# A nanobody against a bacterial 5-formyltetrahydrofolate cyclo-ligase

A leucine on a β-strand marks this site on bacterial 5-formyltetrahydrofolate cyclo-ligase. The starting nanobody surrounds it with hydrophobic side chains and hydrogen-bonds to its backbone, while CDR3 reaches toward a nearby helix and loop. All structures and binding changes described here come from computation, and none has been observed in an experiment.

Target sequence: MNPEKARLRAEYRALRAKLSPEEVAKAGEQVTARLRELEVLRSARTVFSYVEFGREVPTRPILRELLQAGKLVVAPAHDRLLDQYRCFHFLSLGDPLLEGARPDEDTPDTCDLFEIRDAQVFLVPGLVWDERGWRIGFGGGYFDRILAQRSPNSVAIGLAYEFQIIPRIPLDPWDRAVDLIVTPERVILTAPNVSFGR

Starting nanobody: QVQLQESGGGLVQAGGSLRLSCAASGTIISDNIMGWYRQAPGKERELVAGIISASITDYADSVKSRFTISRDNAKNTVYLQMNSLKPEDTAVYYCAALNFGGDRPWYWGQGTQVTVSS

Predicted structure:
Amino acid sequence: MNPEKARLRAEYRALRAKLSPEEVAKAGEQVTARLRELEVLRSARTVFSYVEFGREVPTRPILRELLQAGKLVVAPAHDRLLDQYRCFHFLSLGDPLLEGARPDEDTPDTCDLFEIRDAQVFLVPGLVWDERGWRIGFGGGYFDRILAQRSPNSVAIGLAYEFQIIPRIPLDPWDRAVDLIVTPERVILTAPNVSFGR
Amino acid sequence: QVQLQESGGGLVQAGGSLRLSCAASGTIISDNIMGWYRQAPGKERELVAGIISASITDYADSVKSRFTISRDNAKNTVYLQMNSLKPEDTAVYYCAALNFGGDRPWYWGQGTQVTVSS
Repeated sequence: MNPEKARLRAEYRALRAKLSPEEVAKAGEQVTARLRELEVLRSARTVFSYVEFGREVPTRPILRELLQAGKLVVAPAHDRLLDQYRCFHFLSLGDPLLEGARPDEDTPDTCDLFEIRDAQVFLVPGLVWDERGWRIGFGGGYFDRILAQRSPNSVAIGLAYEFQIIPRIPLDPWDRAVDLIVTPERVILTAPNVSFGR
Repeated sequence: QVQLQESGGGLVQAGGSLRLSCAASGTIISDNIMGWYRQAPGKERELVAGIISASITDYADSVKSRFTISRDNAKNTVYLQMNSLKPEDTAVYYCAALNFGGDRPWYWGQGTQVTVSS
């Protein structure tokens, strides 16, 4: 475990915990408005995304819009038998997750067939980001493993609060960068050719 | 096959202006996220400006208010207007495309040299 990453996780988890429900909702609205402007998202047929838990940047609004537009939207699914996020779930309008169900308690216990390389856009959570597109997540490495399997012509989009953007984060060999970061205030185009730390 | 061709570089005095052009073939620029990057000798390549959508652009802090990225869809060309040039802007400037329909995510031009004399 990288000790500087652990320190940053603790610090930024605490900062995020101070956000009010109103601040979270407003950030979600602002991020959703910016995501609507992205041709890459508008033209995608299949989108892989988290559904927000706690004070993560909300995705439910944009996910509903994508579903209403006829897109396939896939989220991580918890395999309750193995107590692991090993499965995938195709969302639908009216899905309990979109109606406010908690991802960790009320997620349908389904395991849909899905190939990660079929997603054209990834909406990616994180705790700390830099403008090169690197992130620190919750430490489980889940989205790094997802992004390692992505199609080369897909686009990964980080969703972040502006305060989560710092000049540089420490890197490990397994980290995977995103192509864009969207905050309530802006869209950040990251540096190319950093997907493999090169 | 996607090809990006930069032009418009050269030698200019500090305070001067240049306009870089990036003509694209094998793709439609409005289907791409287009960007300008630069690399000075001994330094890492860095973002200068990007067109992310019709209404969203991104600029490096060092070039804000001095540089403007734009595009002409009819000519399939992206531009970088560079005003109030400084010696620190001296670099090779590269056009880049983040493409969603190709065989790789990023395409690069060959670069055009910009040299700003004091």

That leucine is the target's Leu189. Residues are numbered sequentially along each chain, without an antibody numbering scheme. Each round changes the nanobody and is compared with the working design, the best up to that point.

## Round 1: G50I+S53Y

In CDR2, Gly50 grazes the target's Leu189, and Ser53 rests against its Glu37. The predicted effect is negative. The variant has no reliable pose, so its contacts are unknown, though either larger side chain might crowd the interface.

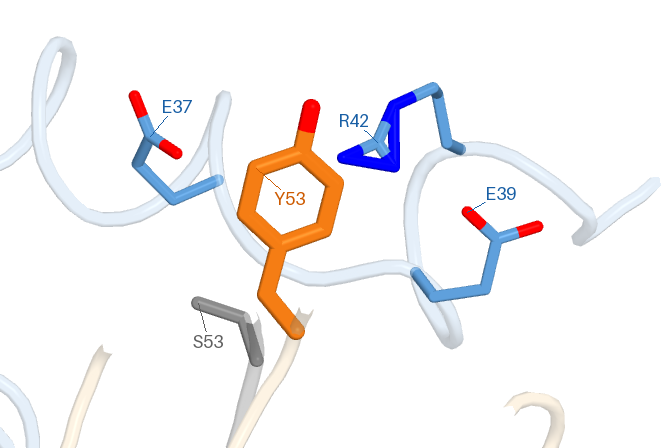
S53Y on the earlier design's pose near target Glu37, Glu39 and Arg42, with the old side chain gray, the new one orange and target residues blue. Here and below, any dashes link polar atoms that lie close in one sampled model; the description keeps to bonds found in a majority of the models.

## Round 2: I52M+I56T+N99Q

CDR2's Ile52 packs against the target's Val187 and Leu189, and Ile56 against its Glu37 and Val187. CDR3's Asn99 only brushes target Asn153. Predicted affinity is lower, and the model cannot place the variant confidently. Disturbing both isoleucines may loosen the cover over Val187, but no single change can be blamed.

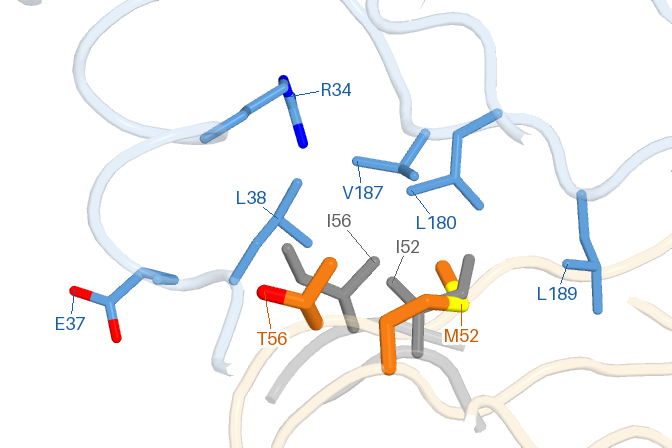
I52M+I56T near target Glu37, Val187 and Leu189.

## Round 3: F100I+W106I

These CDR3 aromatics lie on hydrophobic target residues, Phe100 on Val40 and Trp106 on Leu189. The variant is predicted to bind worse, and its pose is uncertain. One possibility is that isoleucine cannot replace tryptophan's broad surface.

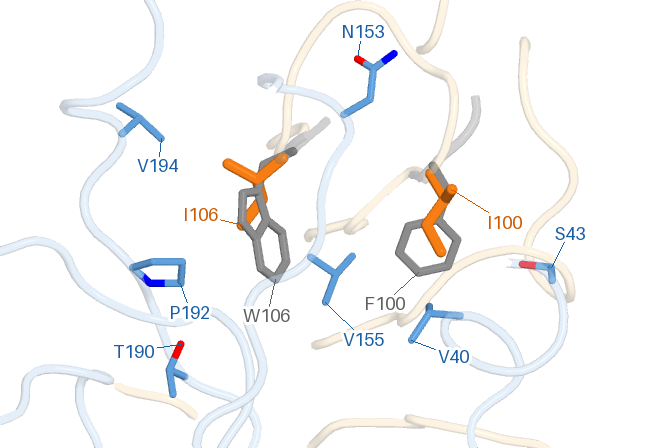
F100I+W106I near target Val40, Val155 and Pro192.

## Round 4: I56R

Ile56, against the target's Glu37 and Val187, now changes alone. The result is a predicted loss, with no dependable pose. Arginine could in principle pair with Glu37, but a long, charged chain probably covers Val187 poorly, and the target's Arg34 is nearby.

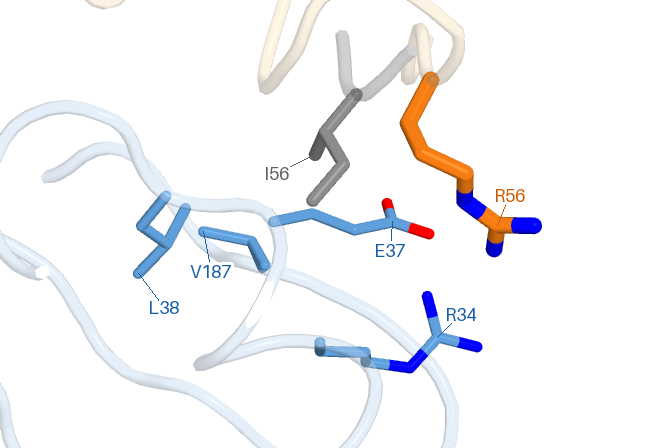
I56R near target Arg34, Glu37, Leu38 and Val187.

## Round 5: F100V+R104G

In CDR3, Phe100 sits on the target's Val40, while Arg104 hardly reaches its Pro152. Together the changes give a large predicted gain and enter the working design.

Val100 packs against target Gln120 and Val155. Both Gly104 and Gly101 form backbone-to-backbone hydrogen bonds with target Asn153, and Pro105 meets target Ser154. Shedding two bulky side chains plausibly lets CDR3 settle closer, even though the nanobody's Asp31 now approaches the like-charged target Glu39.

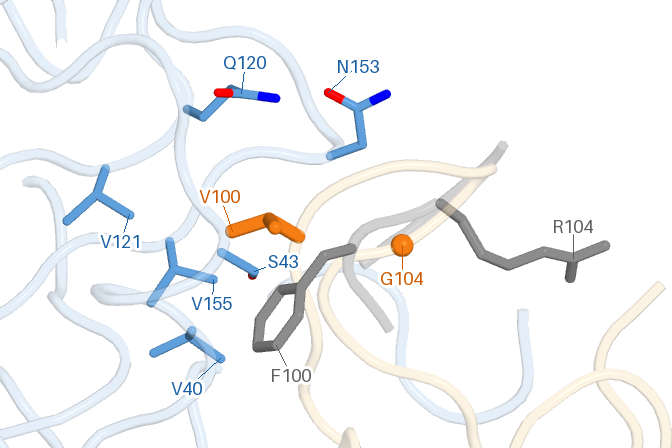
F100V+R104G near target Val40, Gln120, Asn153 and Val155.

## Round 6: D58E+G104R

CDR2's Asp58 hydrogen-bonds to the backbone of target Leu189, and Gly104 to that of target Asn153. Predicted affinity is much lower.

The longer Glu58 bonds to the target's Val187 backbone instead. Arg104 loses the backbone bond, while Pro105 leaves target Ser154 and Trp106 leaves target Asp179. This suggests that arginine unseats CDR3, although the shifted bond at 58 may also cost.

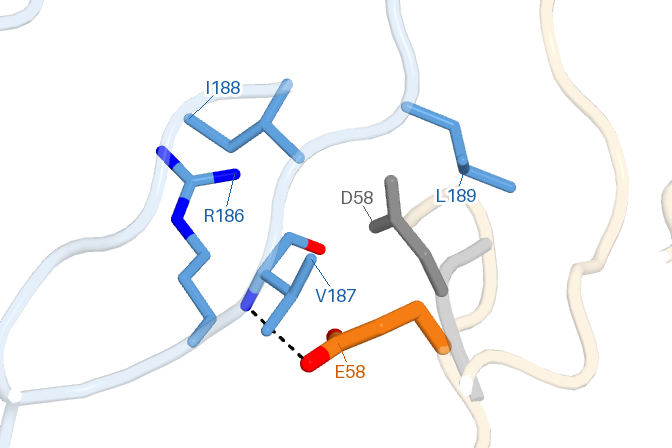
D58E near target Arg186, Val187, Ile188 and Leu189.

## Round 7: I56T+L98I

Ile56 contacts the target's Glu37 and Val187, and CDR3's Leu98 lies against its Val155, Asp179 and Leu180. The pair is less likely to bind, by the model. Thr56 keeps no steady contact, and Ile98 only skims the hydrophobic surface. Both apparently give up packing, one by shrinking and the other by branching closer to the backbone.

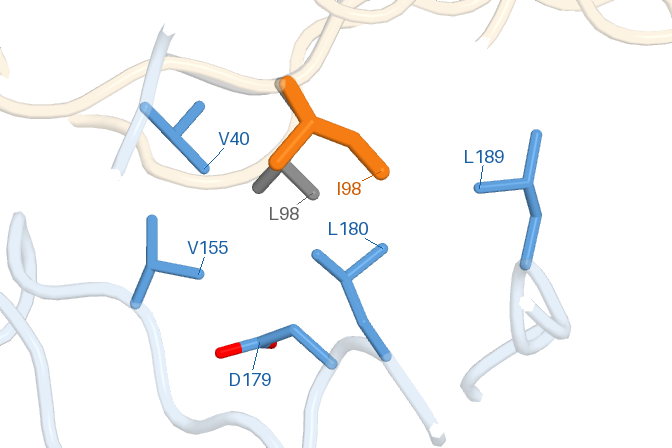
L98I near target Val155, Asp179, Leu180 and Leu189.

## Round 8: I29V+G104F+P105R

CDR1's Ile29 has no lasting target contact. Gly104 bonds to the target's Asn153 backbone, and Pro105 packs against its Asn153 and Ser154. The predicted effect is positive, and all three changes are carried forward.

Phe104 nestles among the target's Val40, Ser43, Ala44, Gln120, Asn153, Ser154 and Val155, making a backbone-to-backbone bond with Ser154. Arg105 lies along target Pro152 and Asn153, while Val29 remains out of contact. Asp31 also moves away from target Glu39. Filling this pocket is the likeliest explanation, though the ring's contribution is not isolated.

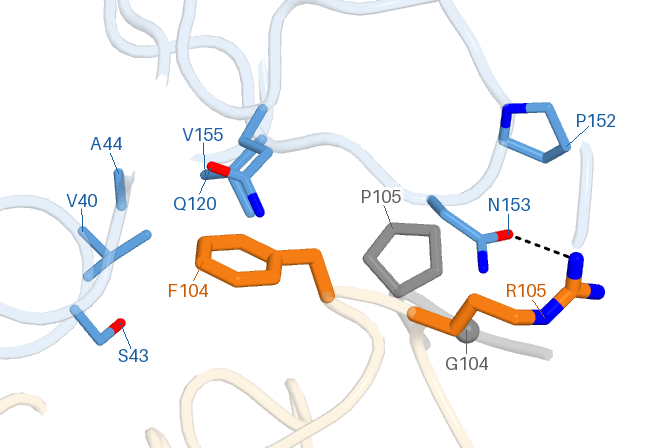
G104F+P105R, with the old binder laid onto the new pose, near target Val40, Gln120, Asn153 and Val155.

## Round 9: M34L+I56F+D58N

CDR1's Met34 grazes target Leu189, Ile56 packs on target Glu37 and Val187, and Asp58 bonds to the Leu189 backbone. Predicted affinity is about the same, so the working design stands.

Leu34 stays marginal. Phe56 extends to the target's Arg34 and Leu38, and Asn58 bonds to the backbones of both Val187 and Leu189, while Phe104 loses its packing on target Ser154. This edge seems to accommodate extra contact without rewarding it.

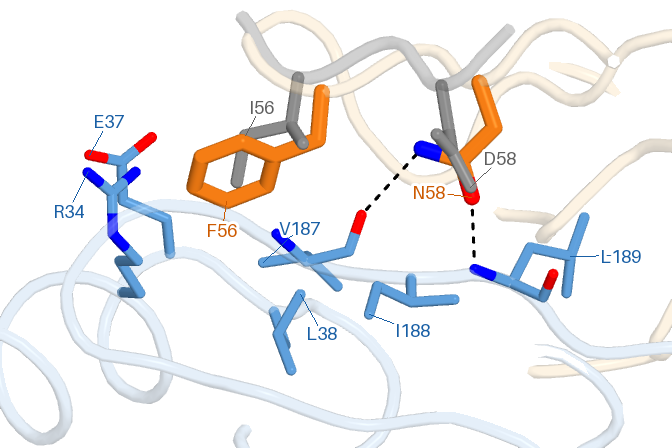
I56F+D58N near target Arg34, Leu38, Val187 and Leu189.

## Round 10: I52L

Ile52 covers the target's Val187 and Leu189. The predicted effect is neutral, and the change is set aside. Leu52 covers the same pair, and framework Tyr37 adds a contact with Leu189. Either isomer appears to supply the hydrophobic bulk needed here.

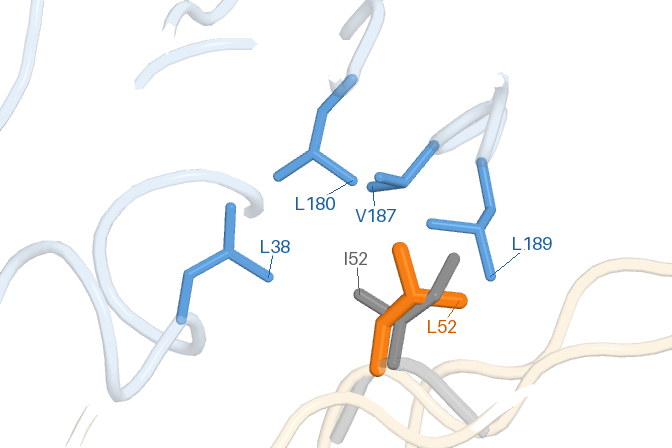
I52L near target Leu180, Val187 and Leu189.

## Round 11: S55F+F104T

CDR2's Ser55 hydrogen-bonds to target Glu37, and Phe104 fills the pocket beside target Gln120. A large predicted loss follows. Phe55 has no hydroxyl to offer Glu37 and scarcely meets it, while Thr104 retains only target Asn153. The emptied pocket and its lost backbone bond probably matter most, but both changes remove interactions.

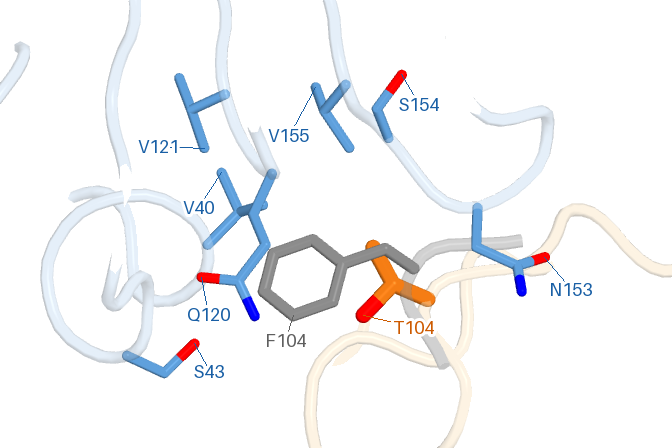
F104T near target Val40, Gln120, Asn153 and Val155.

## Round 12: I33E+S55R+F104H

CDR1's Ile33 packs on the target's Leu180 and Leu189, Ser55 bonds to its Glu37, and Phe104 occupies the pocket. The variant is predicted to bind far worse and has no trustworthy pose. A carboxylate against two leucines should be costly, as might a polar ring in the pocket, but the three effects cannot be separated.

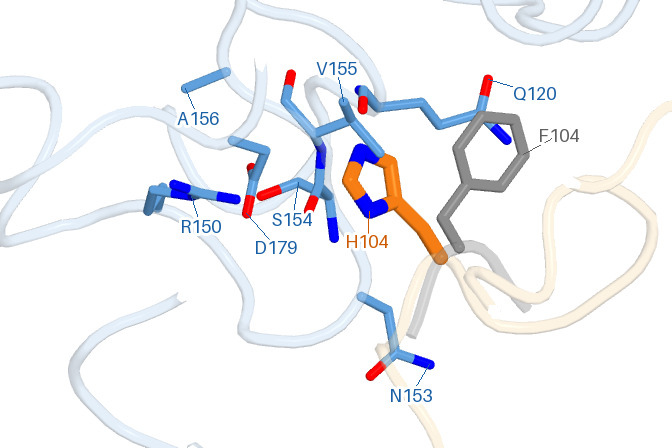
F104H on the earlier design's pose near target Gln120, Asn153, Ser154 and Val155.

## Round 13: V100I+R105H

Val100 packs on the target's Glu39 and Val40 and bonds through its backbone to target Ser43. Arg105 rests on target Pro152 and Asn153. Predicted binding is essentially unchanged, and neither change is kept.

Ile100 preserves the packing but loses the bond, whereas His105 adds hydrogen bonds to Asn153 and the Pro152 backbone. Phe104 loses its packing on target Ser154. These differences may cancel.

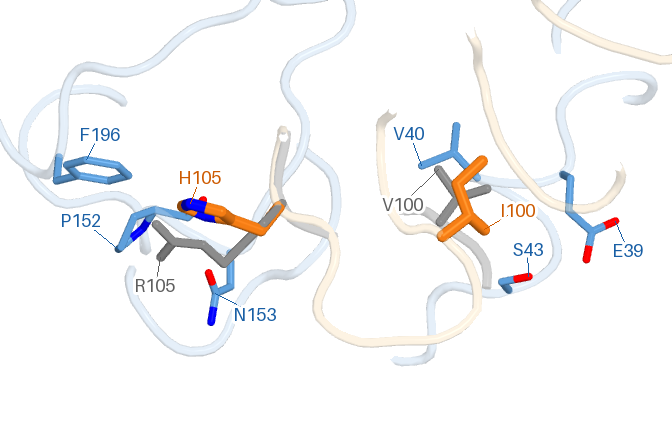
V100I+R105H near target Val40, Ser43, Pro152 and Asn153.

## Round 14: I33V+S55T

Ile33 spans the target's Leu180 and Leu189, and Ser55 bonds to its Glu37. The model finds no clear gain or loss, so the working design stays. Val33 gives up Leu180 but holds Leu189, and Thr55 keeps the bond. CDR3 loses a little packing on target Asn153 and Ser154. Preserving each side chain's chemical character seems sufficient.

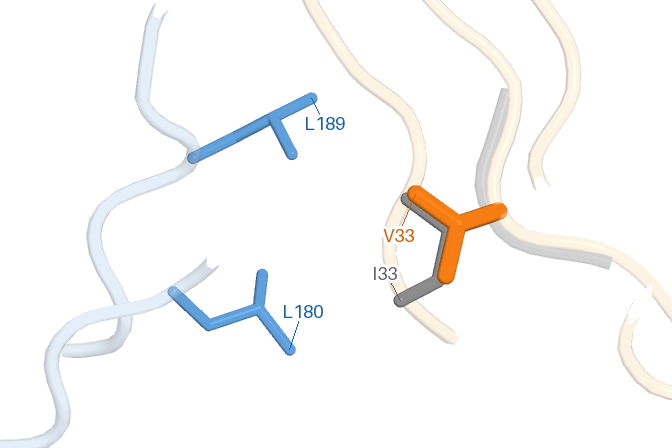
I33V near target Leu180 and Leu189.

## Round 15: I28K

CDR1's Ile28 makes no steady contact with the target. Predicted affinity is higher, and the change joins the working design. Lys28 makes no steady contact either, so the contacts do not explain the result.

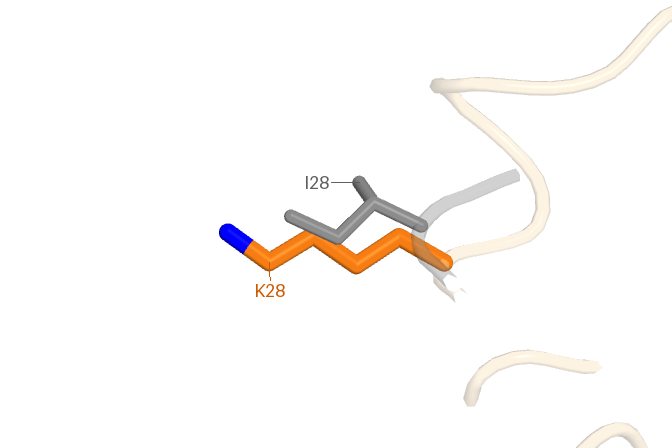
I28K, with no target residue close enough to be drawn.

## Round 16: F104M

In the current pose, Phe104 packs on the target's Ser43, Ala44, Gln120, Asn153 and Ser154, and bonds to the Ser154 backbone. The predicted effect is negligible, and phenylalanine stays.

Met104 keeps the bond and most of the packing, leaving Ser43 but reaching target Val40 and Val155. The pocket therefore seems to accept a large hydrophobic side chain whether or not it is aromatic.

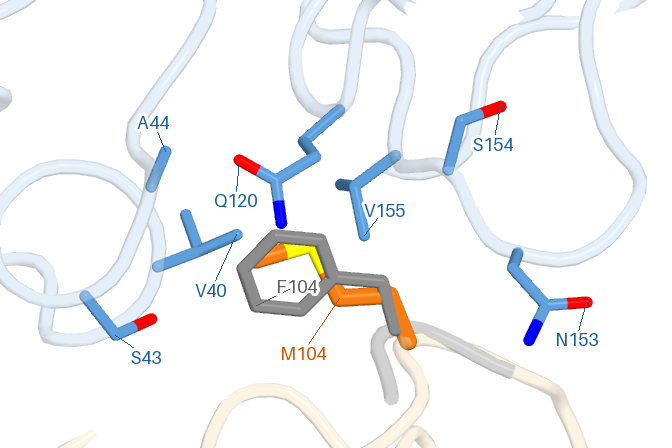
F104M near target Val40, Ala44, Gln120, Ser154 and Val155.

## Round 17: L98V+D103R

In CDR3, Leu98 packs on target Val155, and the backbone of Asp103 bonds to target Asn153. This variant is much less likely to bind, by the model.

Val98 and Arg103 barely reach those partners. Phe104 also slips from target Ser43 and Ala44, and Arg105 from Asn153. Shortening one side chain and reversing the other's charge may together shift the whole loop.

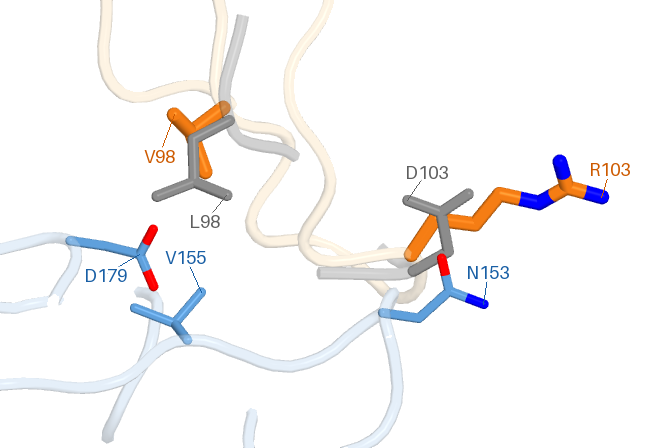
L98V+D103R near target Asn153, Val155 and Asp179.

## Round 18: I56Y+L98M+V100L

Ile56 packs on target Val187 and Leu98 on target Val155. Val100 contacts the target's Glu39 and Val40, with a backbone bond to its Ser43. The outcome is a large predicted loss.

Tyr56 spreads onto target Arg34, Glu37 and Leu38, and Met98 and Leu100 retain their packing partners. However, the Ser43 bond disappears, as do Asp103's bond to target Asn153 and Phe104's packing on target Ser154. Since Phe56 was tolerated with similar contacts, a disturbed CDR3 is the likelier cause.

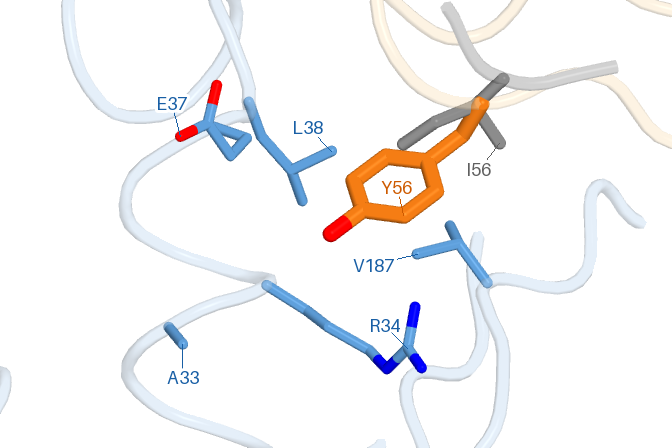
I56Y near target Arg34, Glu37, Leu38 and Val187.

## The final design

The best design overall comes from round 15. It carries I28K+I29V+F100V+R104F+P105R, has a confidently modelled interface, and is predicted to bind far better than the start.

Final nanobody: QVQLQESGGGLVQAGGSLRLSCAASGTKVSDNIMGWYRQAPGKERELVAGIISASITDYADSVKSRFTISRDNAKNTVYLQMNSLKPEDTAVYYCAALNVGGDFRWYWGQGTQVTVSS

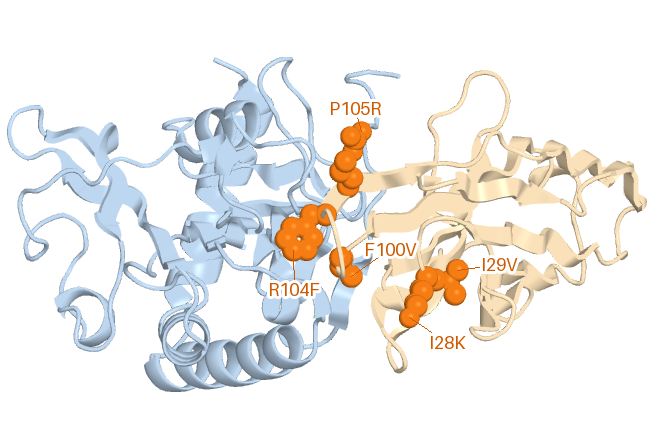
The whole final complex, with the target pale blue, the nanobody pale orange and side chains that differ from the start shown as orange spheres.

## What this target wants from a binder

The predictions favor hydrophobic cover over the target's Leu180, Val187 and Leu189, supplied by nanobody Ile33, Leu47, Ile52, Ile56 and Trp106. Valine at 33 and leucine at 52 are tolerated. Around this patch, nanobody Asp58 and Tyr37 bond to the target backbone at Leu189 and Thr190, Trp108 packs on target Pro192, and framework Glu44 forms a salt bridge with target Arg132.

In CDR3, they favor a large hydrophobic residue at 104, phenylalanine or methionine, in the pocket between the target's helix and its Asn153 loop. Valine or isoleucine suits 100, and leucine suits 98. Backbone hydrogen bonds to target Ser43, Asn153 and Ser154 appear to hold the loop in place. Lysine at 28 is also favored, for reasons the interface does not reveal.

The predictions argue against arginine at 56. Less directly, because these changes came in combinations, they disfavor threonine at 56, glutamate at 33, replacing Leu98, and arginine, threonine or histidine at 104. Extra contacts at the CDR2 edge bring no predicted gain in the combinations tried, whereas the large predicted losses repeatedly coincide with a loosened CDR3.